Designing an Antibody Fv Against PTS Glucose Transporter Subunit IIA

The site considered here, on PTS glucose transporter subunit IIA from a Scrofimicrobium species, posed a problem of mixed chemistry. Methionine and leucine side chains lay among acidic and basic residues and stretches of accessible backbone. An antibody had to cover the nonpolar groups while offering partners to the polar groups it stripped of water. All structures and binding effects described here came from computational prediction, not laboratory measurement.

Target sequence: MSRDFILEAPVRGTVSPLAQVPDRAFADEMLGPGIALDPTDTGTVTVGAPAAGLIRTIHPHAFVLQVSPKLAALVHLGIDTYRAGADQFKMLIEPGRYVNRMEPIIEWNIDRTVESKFAPWVVVTILGFHTDEMSLTPAVEYGDRVCPGQQILQLHCDQD

Starting Fv: VH: EVKLEESGGGLVQPGGSMKLSCVASGFKISLTPMNWVRQSPEKGLDWVAEIDVKELDIVTHYAESVKGRFTISRDDSKNSVYLQMNNLRPEDTGIYYCTPGRNPFGYWGQGTLVTVSA VL: DVVMTQTPLSLPVSLGDQASISCRSSQSLVSKNGENMLHWFLQKPGQSPKLLIYKASNRHSGVPERFSGSGSGTDFTLKISRVEAEDLGVYFCSQTLKTPYTFGGGTKLEIK

The two are predicted to dock like this:
Amino acid sequence: MSRDFILEAPVRGTVSPLAQVPDRAFADEMLGPGIALDPTDTGTVTVGAPAAGLIRTIHPHAFVLQVSPKLAALVHLGIDTYRAGADQFKMLIEPGRYVNRMEPIIEWNIDRTVESKFAPWVVVTILGFHTDEMSLTPAVEYGDRVCPGQQILQLHCDQD
Amino acid sequence: EVKLEESGGGLVQPGGSMKLSCVASGFKISLTPMNWVRQSPEKGLDWVAEIDVKELDIVTHYAESVKGRFTISRDDSKNSVYLQMNNLRPEDTGIYYCTPGRNPFGYWGQGTLVTVSA
Amino acid sequence: DVVMTQTPLSLPVSLGDQASISCRSSQSLVSKNGENMLHWFLQKPGQSPKLLIYKASNRHSGVPERFSGSGSGTDFTLKISRVEAEDLGVYFCSQTLKTPYTFGGGTKLEIK
């Protein structure tokens, strides 16, 4: 029995392939396949959950949302922002909590991130992706502008 | 910048044990599959072991030639991967590399030499 | 296990020549996403392998345009349009579709 998962844009932005992200680990898909968003909002934005699931871990700049027993989405806010001051981010959810699609997860001051010289790319990657059993299809085209909650990725899993 | 530094190799007698370490920088190993690959003049490049990033289902895979003798592990707080090698044989001799990622073997350290000789 | 076969084992060239290296797998390397999980590496003397081409045809960052990869399924080719001295060494293909991950035996690109 196969299963499909839909992931939605956690922020407003312009869709980009991971290959254009200025971070080799993301660009080379070391963490898994996915999509990038170049945010178009300014000021403080609310980052939404891209699907319903369990928040496994959360940091000021990133969270891991478990969508099935073996699969999770990583949402990462900006590049090298693990080194940024935590005052650019406000975590709204405790780890271990189940959330619904687009539930607010992090408040993010994008302007503060850019002022501190960090690139504000948002990365959504699939952890636990296995190329022999799964496929990931963009639901949008590169260069498209998306709104929070708009479908951006479809994950198909073969289930034995 | 993605970097990997292997260490812990050396000379060991057959039947002995050794633990290799790999320190990674530029990414978090907890989010990436990590692999050990070895190289010898006689066998060429030879995949050894993998530890997968699945947080609920940490999964390890081993080449048949090392299964039961080698154990791959990681310490996320030190951003490090290890290879515990027991009951070493002369055919385990080679340079051992650790390499990350689902976009395969894209980065390699300098390697660490393991010599198993009487 | 997926067996990877490279030809030739040795490829003597003159600088400026075109070079072509073949890699054949015993099974299809096409993933569920339709990608070929076949990769090419160069190892220069005394150095670690370095990724050149991933997923059959994509150049890794910093790899000169004279390198190109092609093929699909079970048959793959690495081409160097104009060989330079820095290109000399041993070339390997590998597959990462499924464990055990496997490598070709290598092709030594060397001066005639």
């Amino acid at each position: 029995m196969s299963r499909d998962f839909i992931l939605e844009a956690p922020v407003r932005g312009t869709v980009s392939p991971l290959a254009q992200v200025p971070d080799r680990a993301f660009a080379d898909e070391m963490l898994g396949p996915g999509i990038a968003l170049d945010p178009t909002d300014t000021g403080t934005v609310t980052v939404g959950a891209p699907a319903a699931g369990l928040i496994r871990t959360i940091h000021p700049h990133a969270f891991v949302l478990q969508v099935s027993p073996k699969l999770a989405a990583l949402v990462h806010l900006g590049i090298d922002t693990y080194r940024a001051g935590a005052d650019q981010f406000k975590m709204l959810i405790e780890p271990g909590r189940y959330v619904n699609r687009m539930e607010p997860i992090i408040e993010w001051n994008i302007d503060r991130t850019v002022e501190s010289k960090f690139a504000p790319w948002v990365v959504v990657t699939i952890l636990g992706f296995h190329t022999d059993e799964m496929s990931l299809t963009p639901a949008v085209e590169y260069g498209d502008r998306v709104c929070p909650g708009q479908q951006i990725l479809q994950l198909h899993c073969d289930q034995d | 910048e993605v970097k990997l530094e292997e260490s812990g190799g050396g000379l060991v007698q057959p039947g002995g044990s050794m633990k290799l370490s790999c320190v990674a920088s530029g990414f978090k190993i907890s989010l990436t599959p990590m692999n050990w690959v070895r190289q010898s003049p006689e066998k060429g490049l030879d995949w050894v072991a993998e530890i997968d990033v699945k947080e609920l289902d940490i999964v390890t895979h081993y080449a048949e030639s090392v299964k039961g003798r080698f154990t791959i592990s990681r310490d996320d707080s030190k951003n490090s991967v290890y290879l515990q090698m027991n009951n070493l044989r002369p055919e385990d001799t080679g340079i051992y590399y650790c390499t990350p990622g689902r976009n395969p073997f894209g980065y390699w350290g300098q390697g660490t030499l393991v010599t198993v000789s009487a | 296990d997926v067996v990877m076969t490279q030809t030739p084992l040795s490829l003597p060239v003159s600088l400026g020549d075109q070079a072509s290296i073949s890699c054949r797998s015993s099974q299809s390397l096409v993933s569920k996403n339709g990608e070929n999980m076949l990769h090419w590496f160069l190892q220069k003397p005394g150095q670690s392998p370095k990724l050149l081409i991933y997923k059959a045809s994509n150049r890794h960052s910093g790899v000169p345009e004279r390198f190109s990869g092609s093929g699909s399924g079970t048959d793959f080719t690495l081409k160097i349009s104009r060989v330079e001295a820095e290109d000399l060494g041993v070339y390997f293909c590998s597959q990462t579709l499924k464990t055990p991950y496997t490598f070709g035996g290598g092709t030594k690109l060397e001066i005639k």

Residues are numbered sequentially along each chain, not by an antibody numbering scheme. At the start, heavy-chain residues gathered around target M30 and L31, while light-chain CDR-L1 lay along target T131 to L136. Each variant was compared with the baseline, the best design up to that point.

Variant 1. Light-chain S31T added a methyl group to a CDR-L1 serine that rested against target T131. The change appeared in the model to leave binding essentially unaffected, and the baseline stood. Threonine kept the same contact, with minor gains and losses elsewhere. The position evidently had room for a slightly larger residue but little use for it.

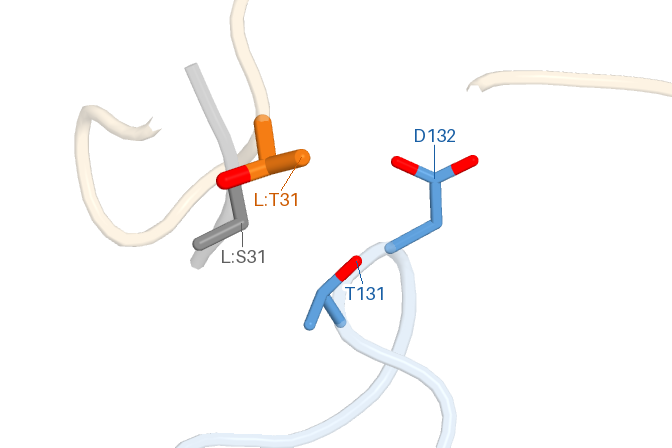
Light-chain S31T near target T131 and D132, with the old side chain gray, the new one orange and target residues blue. Here and below, any dashes link polar atoms that lie close in one sampled model; a bond that most other predictions lack is treated as absent in the text.

Variant 2. Heavy-chain G101M placed a long side chain in CDR-H3, where glycine had only grazed target M30. The predicted effect was strongly unfavorable for binding, and the change was discarded. No reliable binding arrangement emerged. The loop may have lacked room for methionine, or needed a backbone conformation that glycine adopts more easily.

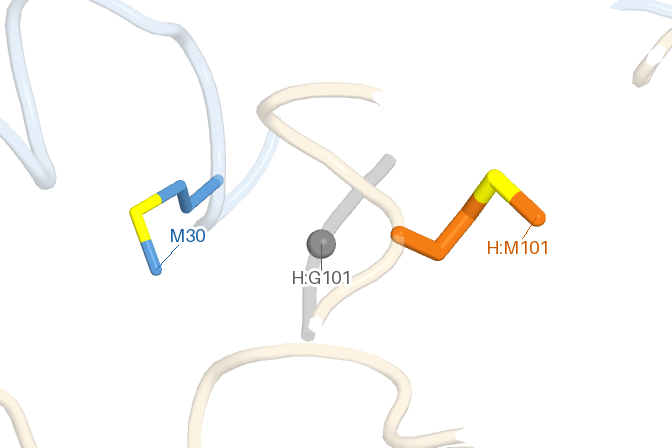
Heavy-chain G101M beside target M30, with the variant superimposed on the earlier design's pose.

Variant 3. Light-chain N33F replaced a CDR-L1 asparagine that touched target S135 and L136 and hydrogen-bonded to the L136 backbone. It was predicted to weaken the interaction and was not kept. The antibody could no longer be placed with confidence. A phenyl ring cannot reproduce an amide's hydrogen bond, and its bulk may also have been awkward here.

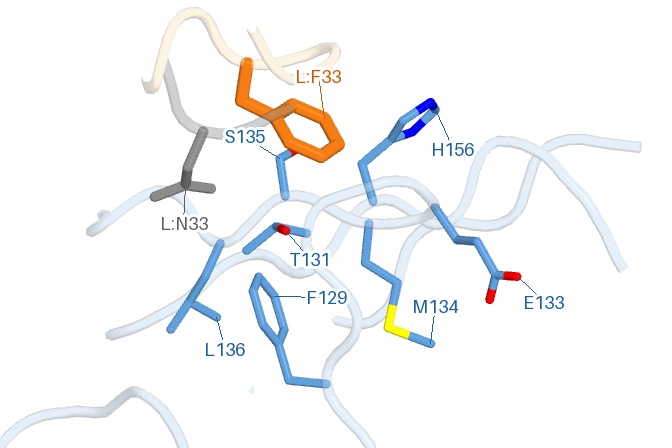
Light-chain N33F with target F129, T131, E133 to L136 and H156.

Variant 4. Light-chain N33Y put tyrosine in place of the same asparagine, the partner of the target L136 backbone. The computed outcome was a less stable complex, so asparagine remained. The binding geometry was again uncertain. Adding a hydroxyl did not rescue the ring, which suggested that the position needed a polar group at short reach.

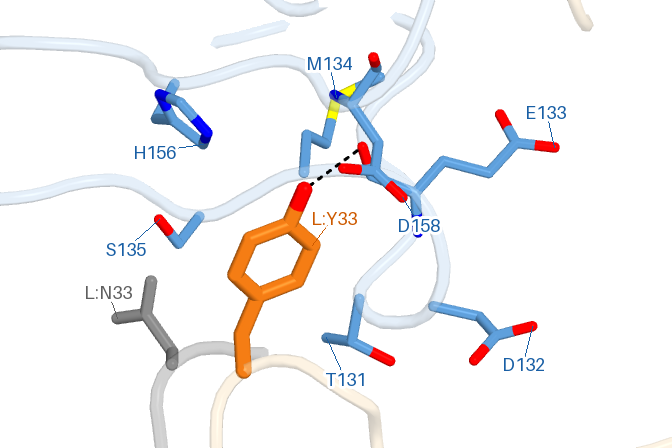
Light-chain N33Y with target T131 to S135, H156 and D158.

Variant 5. Heavy-chain L56K introduced a positive charge in CDR-H2, where leucine lay against target R56 and Q66. In the model it appeared to impair binding severely, and it was dropped. No dependable pose was found. Lysine probably suited this spot poorly because it replaced branched hydrocarbon with a charge close to the target's arginine.

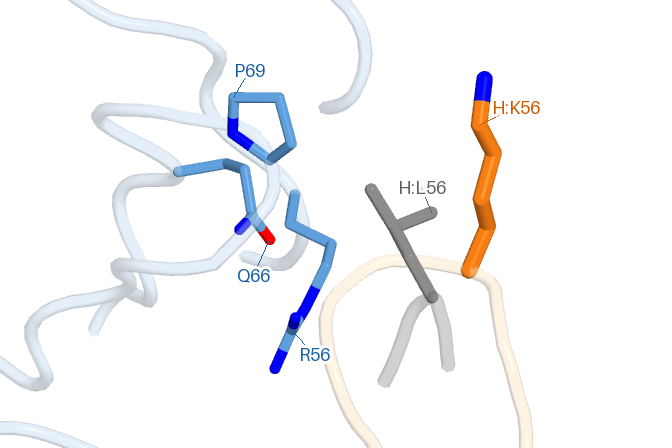
Heavy-chain L56K near target R56, Q66 and P69.

Variant 6. Heavy-chain V53I lengthened a CDR-H2 valine that scarcely reached target G128. The predicted effect was favorable, and this variant became the baseline. Isoleucine packed against target L127. Nearby, the heavy-chain K54 backbone gained a hydrogen bond to target R56, while heavy-chain E55 touched R56 and hydrogen-bonded to target T57. The extra carbon probably bridged a small nonpolar gap and helped seat the loop.

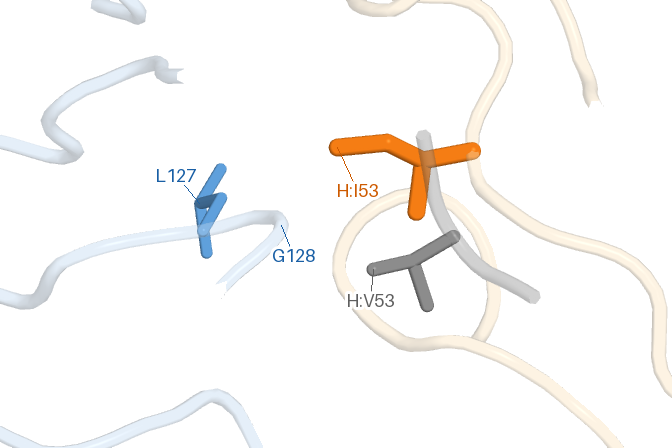
Heavy-chain V53I beside target L127 and G128.

Variant 7. Light-chain K32Y replaced a CDR-L1 lysine that ran along target D132 to S135, formed a salt bridge with target D158 and shared a backbone hydrogen bond with target T131. The change was predicted to weaken the interaction and was set aside. Tyrosine preserved the backbone bond and the packing, reached target H156 and hydrogen-bonded to D158. On such an acidic patch, broader contact apparently could not repay the loss of a positive charge.

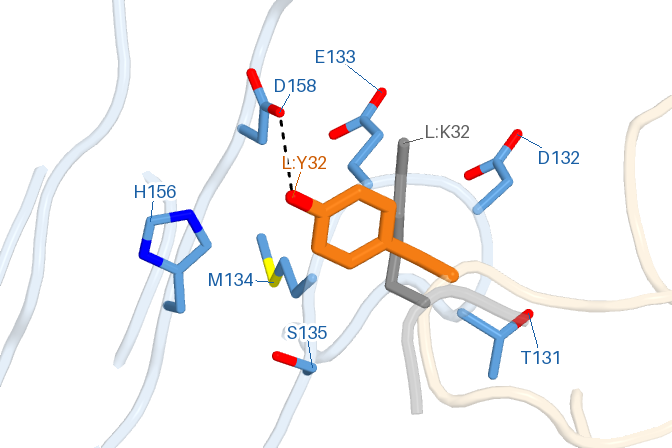
Light-chain K32Y with target T131 to S135, H156 and D158.

Variant 8. Heavy-chain L56I moved the branch point of a leucine that, in the current baseline, lay against target K70 and L71. The computed stability of the complex was about the same, and leucine was retained. Isoleucine held both contacts, while heavy-chain D57 traded its salt bridge with target R56 for packing and a backbone hydrogen bond with target P69. Together with the lysine result, this suggested that nonpolar character mattered more here than exact shape.

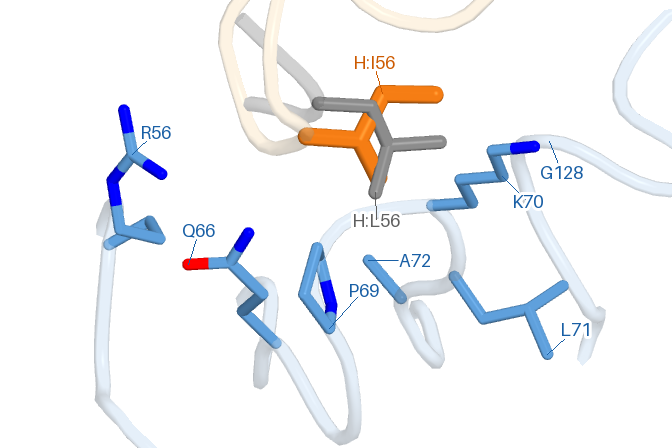
Heavy-chain L56I with target R56, Q66, P69 to A72 and G128.

Variant 9. Light-chain S31R put a long, charged residue in place of the serine touching target T131. The modeled change appeared to impair binding and was not adopted. Arginine touched both T131 and F129 of the target, but neighboring light-chain K32 lost its backbone bond to T131 and its contacts with target D132 and M134. Where threonine had fitted, the much larger arginine seemed to displace a useful neighbor.

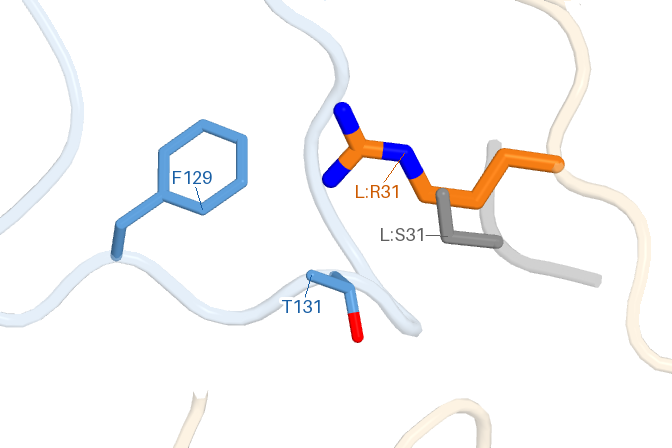
Light-chain S31R beside target F129 and T131.

Variant 10. Heavy-chain F27G removed a CDR-H1 aromatic ring that packed against target M30. The predicted effect was highly unfavorable, and phenylalanine stayed. The model gave no trustworthy complex. Losing the ring probably opened the enclosure around the methionine, and glycine may also have loosened the loop itself.

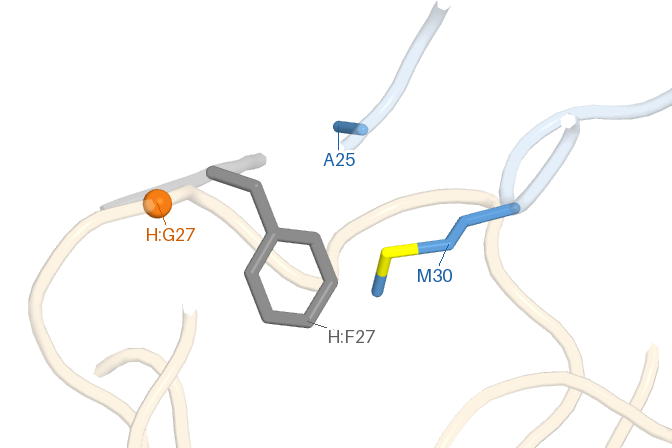
Heavy-chain F27G near target A25 and M30.

Variant 11. Heavy-chain D57Y replaced the CDR-H2 aspartate that formed a salt bridge with target R56. It was predicted to weaken the interaction, and the baseline was kept. Tyrosine merely brushed target P69. The heavy-chain K54 backbone also lost its bond to R56, and light-chain L97 lost contact with target T131. A charge pair had apparently been exchanged for a ring with little to rest on.

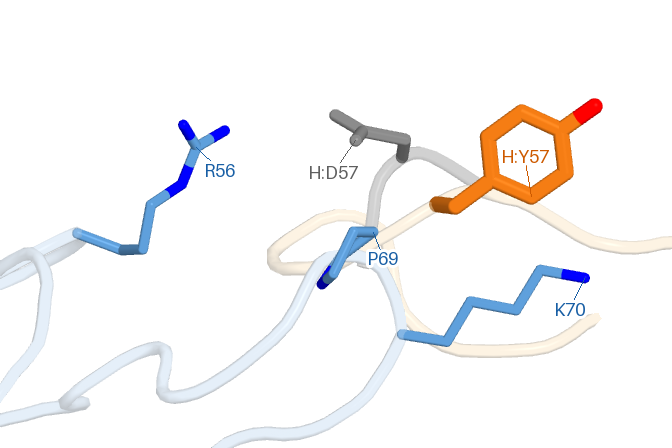
Heavy-chain D57Y near target R56, P69 and K70.

Variant 12. Heavy-chain P104N replaced a CDR-H3 proline that had no persistent contact with the target. The computed outcome was a much more stable complex, and the change joined V53I in the baseline. Asparagine made no persistent contact either. However, heavy-chain R102 now packed on target H130, heavy-chain N103 regained a hydrogen bond to the target D28 backbone, and heavy-chain T32 packed on target M30 instead of bonding to its backbone. The benefit was presumably indirect: removing proline's constraint may have let the loop settle better.

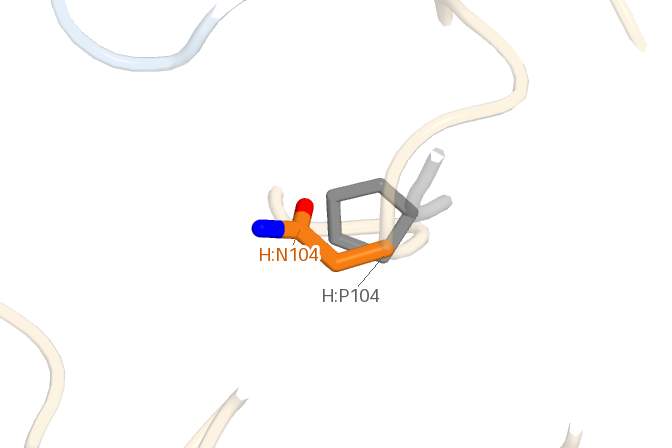
Heavy-chain P104N, with no target residue near enough to be drawn.

Variant 13. Heavy-chain P100N made the same substitution at a CDR-H3 proline that lay against target M30. In the model it appeared to impair binding greatly, so this proline was retained. Asparagine still touched M30, but heavy-chain T32 no longer did, heavy-chain N103 lost its bond to the target D28 backbone, and heavy-chain Y107 stopped packing on D28. Unlike the proline at 104, this one probably supplied both a nonpolar surface and a useful backbone constraint.

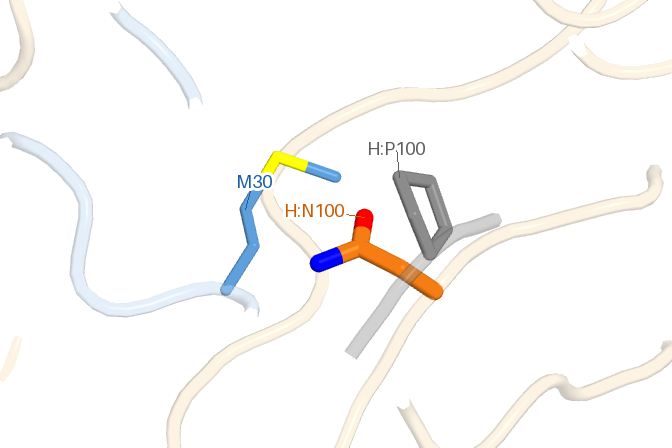
Heavy-chain P100N beside target M30.

Variant 14. Heavy-chain L31V shortened a CDR-H1 leucine that contacted target L31, V64 and L74. The predicted effect was strongly unfavorable, and the change was rejected. Valine touched target L31 and L127 but missed V64 and L74. Despite new polar contacts elsewhere, heavy-chain I53 left target L127, and heavy-chain K54 and E55 lost their backbone bonds to target R56. Leucine's reach into this hydrophobic patch seemed to anchor the neighboring loop as well.

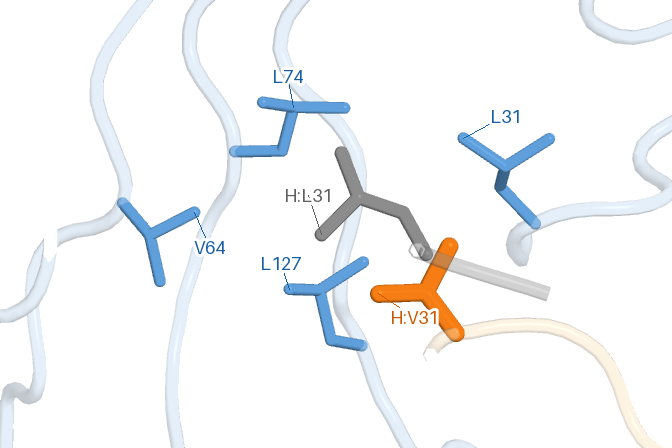
Heavy-chain L31V with target L31, V64, L74 and L127.

Variant 15. Heavy-chain I53L substituted an isomer for the isoleucine that packed on target L127. It was predicted to weaken the interaction substantially, and isoleucine stayed. Leucine lost that packing, and its backbone bonded to target H130 instead. CDR-H2 shifted, costing heavy-chain K54 and E55 their backbone bonds to target R56. Valine and isoleucine both branch at the beta carbon, so the position may have needed that shape, with isoleucine adding reach.

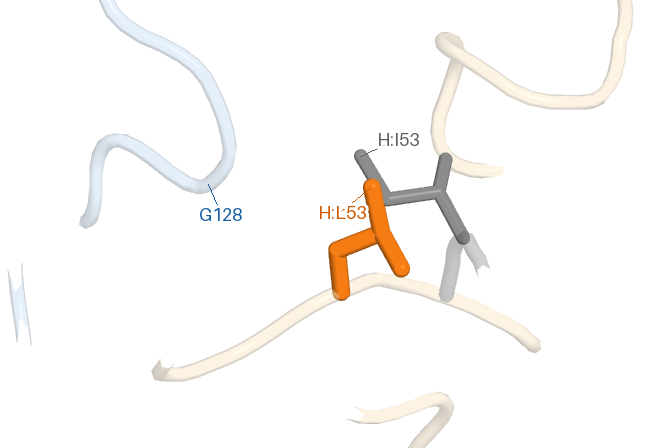
Heavy-chain I53L near target G128, with the old binder superimposed on the new pose.

Variant 16. Heavy-chain T32I replaced a CDR-H1 threonine that packed on target M30. The computed outcome was a more stable complex, and the change entered the baseline. Isoleucine touched both M30 and L31 of the target. Heavy-chain V2 gained contact with target R24, heavy-chain L31 reached target L127, and heavy-chain R102 hydrogen-bonded to target H130. Exchanging a hydroxyl for hydrocarbon, while keeping the beta branch, probably suited these nonpolar surroundings.

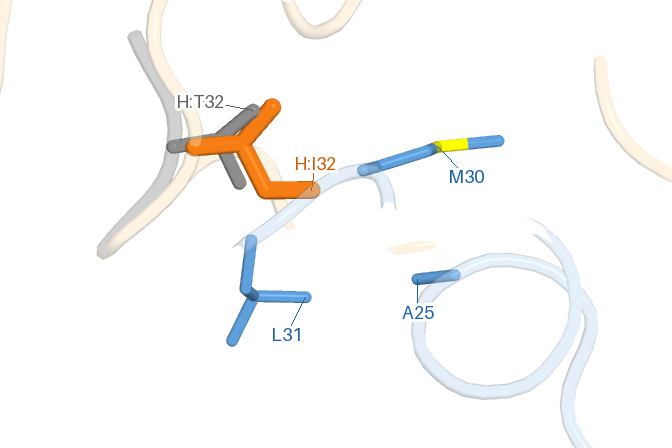
Heavy-chain T32I with target A25, M30 and L31.

Variant 17. Heavy-chain N103H replaced the CDR-H3 asparagine that hydrogen-bonded to the target D28 backbone. The modeled change appeared to leave binding about the same and was not carried forward. Histidine lacked that bond and only skimmed target E29. The contacts did not explain why the loss cost so little.

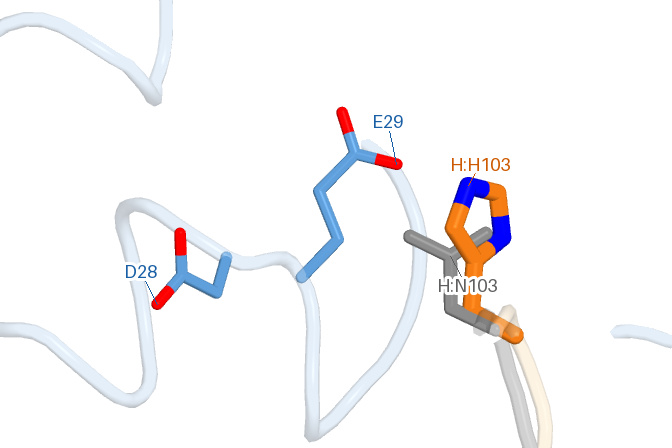
Heavy-chain N103H near target D28 and E29.

The best design overall carried heavy-chain T32I/V53I/P104N and the original light chain. Its interface was modeled with confidence, and it was predicted to bind far better than the starting Fv.

Final Fv: VH: EVKLEESGGGLVQPGGSMKLSCVASGFKISLIPMNWVRQSPEKGLDWVAEIDIKELDIVTHYAESVKGRFTISRDDSKNSVYLQMNNLRPEDTGIYYCTPGRNNFGYWGQGTLVTVSA VL: DVVMTQTPLSLPVSLGDQASISCRSSQSLVSKNGENMLHWFLQKPGQSPKLLIYKASNRHSGVPERFSGSGSGTDFTLKISRVEAEDLGVYFCSQTLKTPYTFGGGTKLEIK

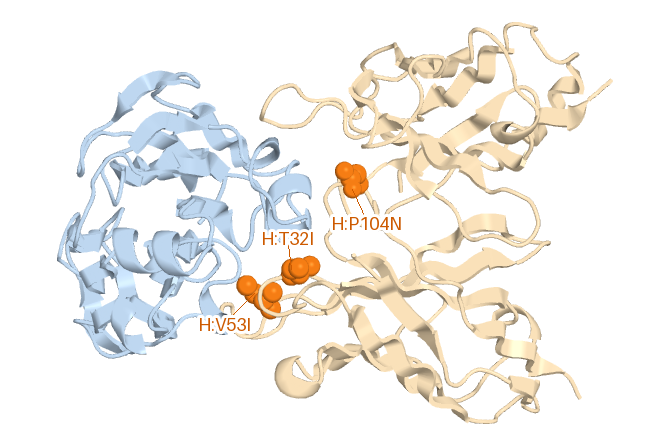
The whole final complex, with the target pale blue, the antibody pale orange and the side chains that differ from the start as orange spheres.

The predictions favored, first, a closely fitted nonpolar center. Target M30 was best enclosed by heavy-chain F27, I32 and P100, supported by V2 and Y107. The patch formed by target L31, V64, L74 and L127 called for a full-length leucine at heavy-chain 31 and isoleucine at heavy-chain 53, while heavy-chain 56 accepted either isomer. In CDR-H3, glycine was preferred to methionine at 101, and asparagine to proline at 104, a position that made no steady contact.

Around that center, the predictions favored matched polar groups: heavy-chain D57 opposite target R56, light-chain K32 opposite target D158, a compact amide at light-chain 33 for the target L136 backbone, and a small residue at light-chain 31. They argued against aromatic rings in place of these charge pairs or that amide, positive charge at heavy-chain 56, and any trimming of the side chains covering the target's hydrophobic patch.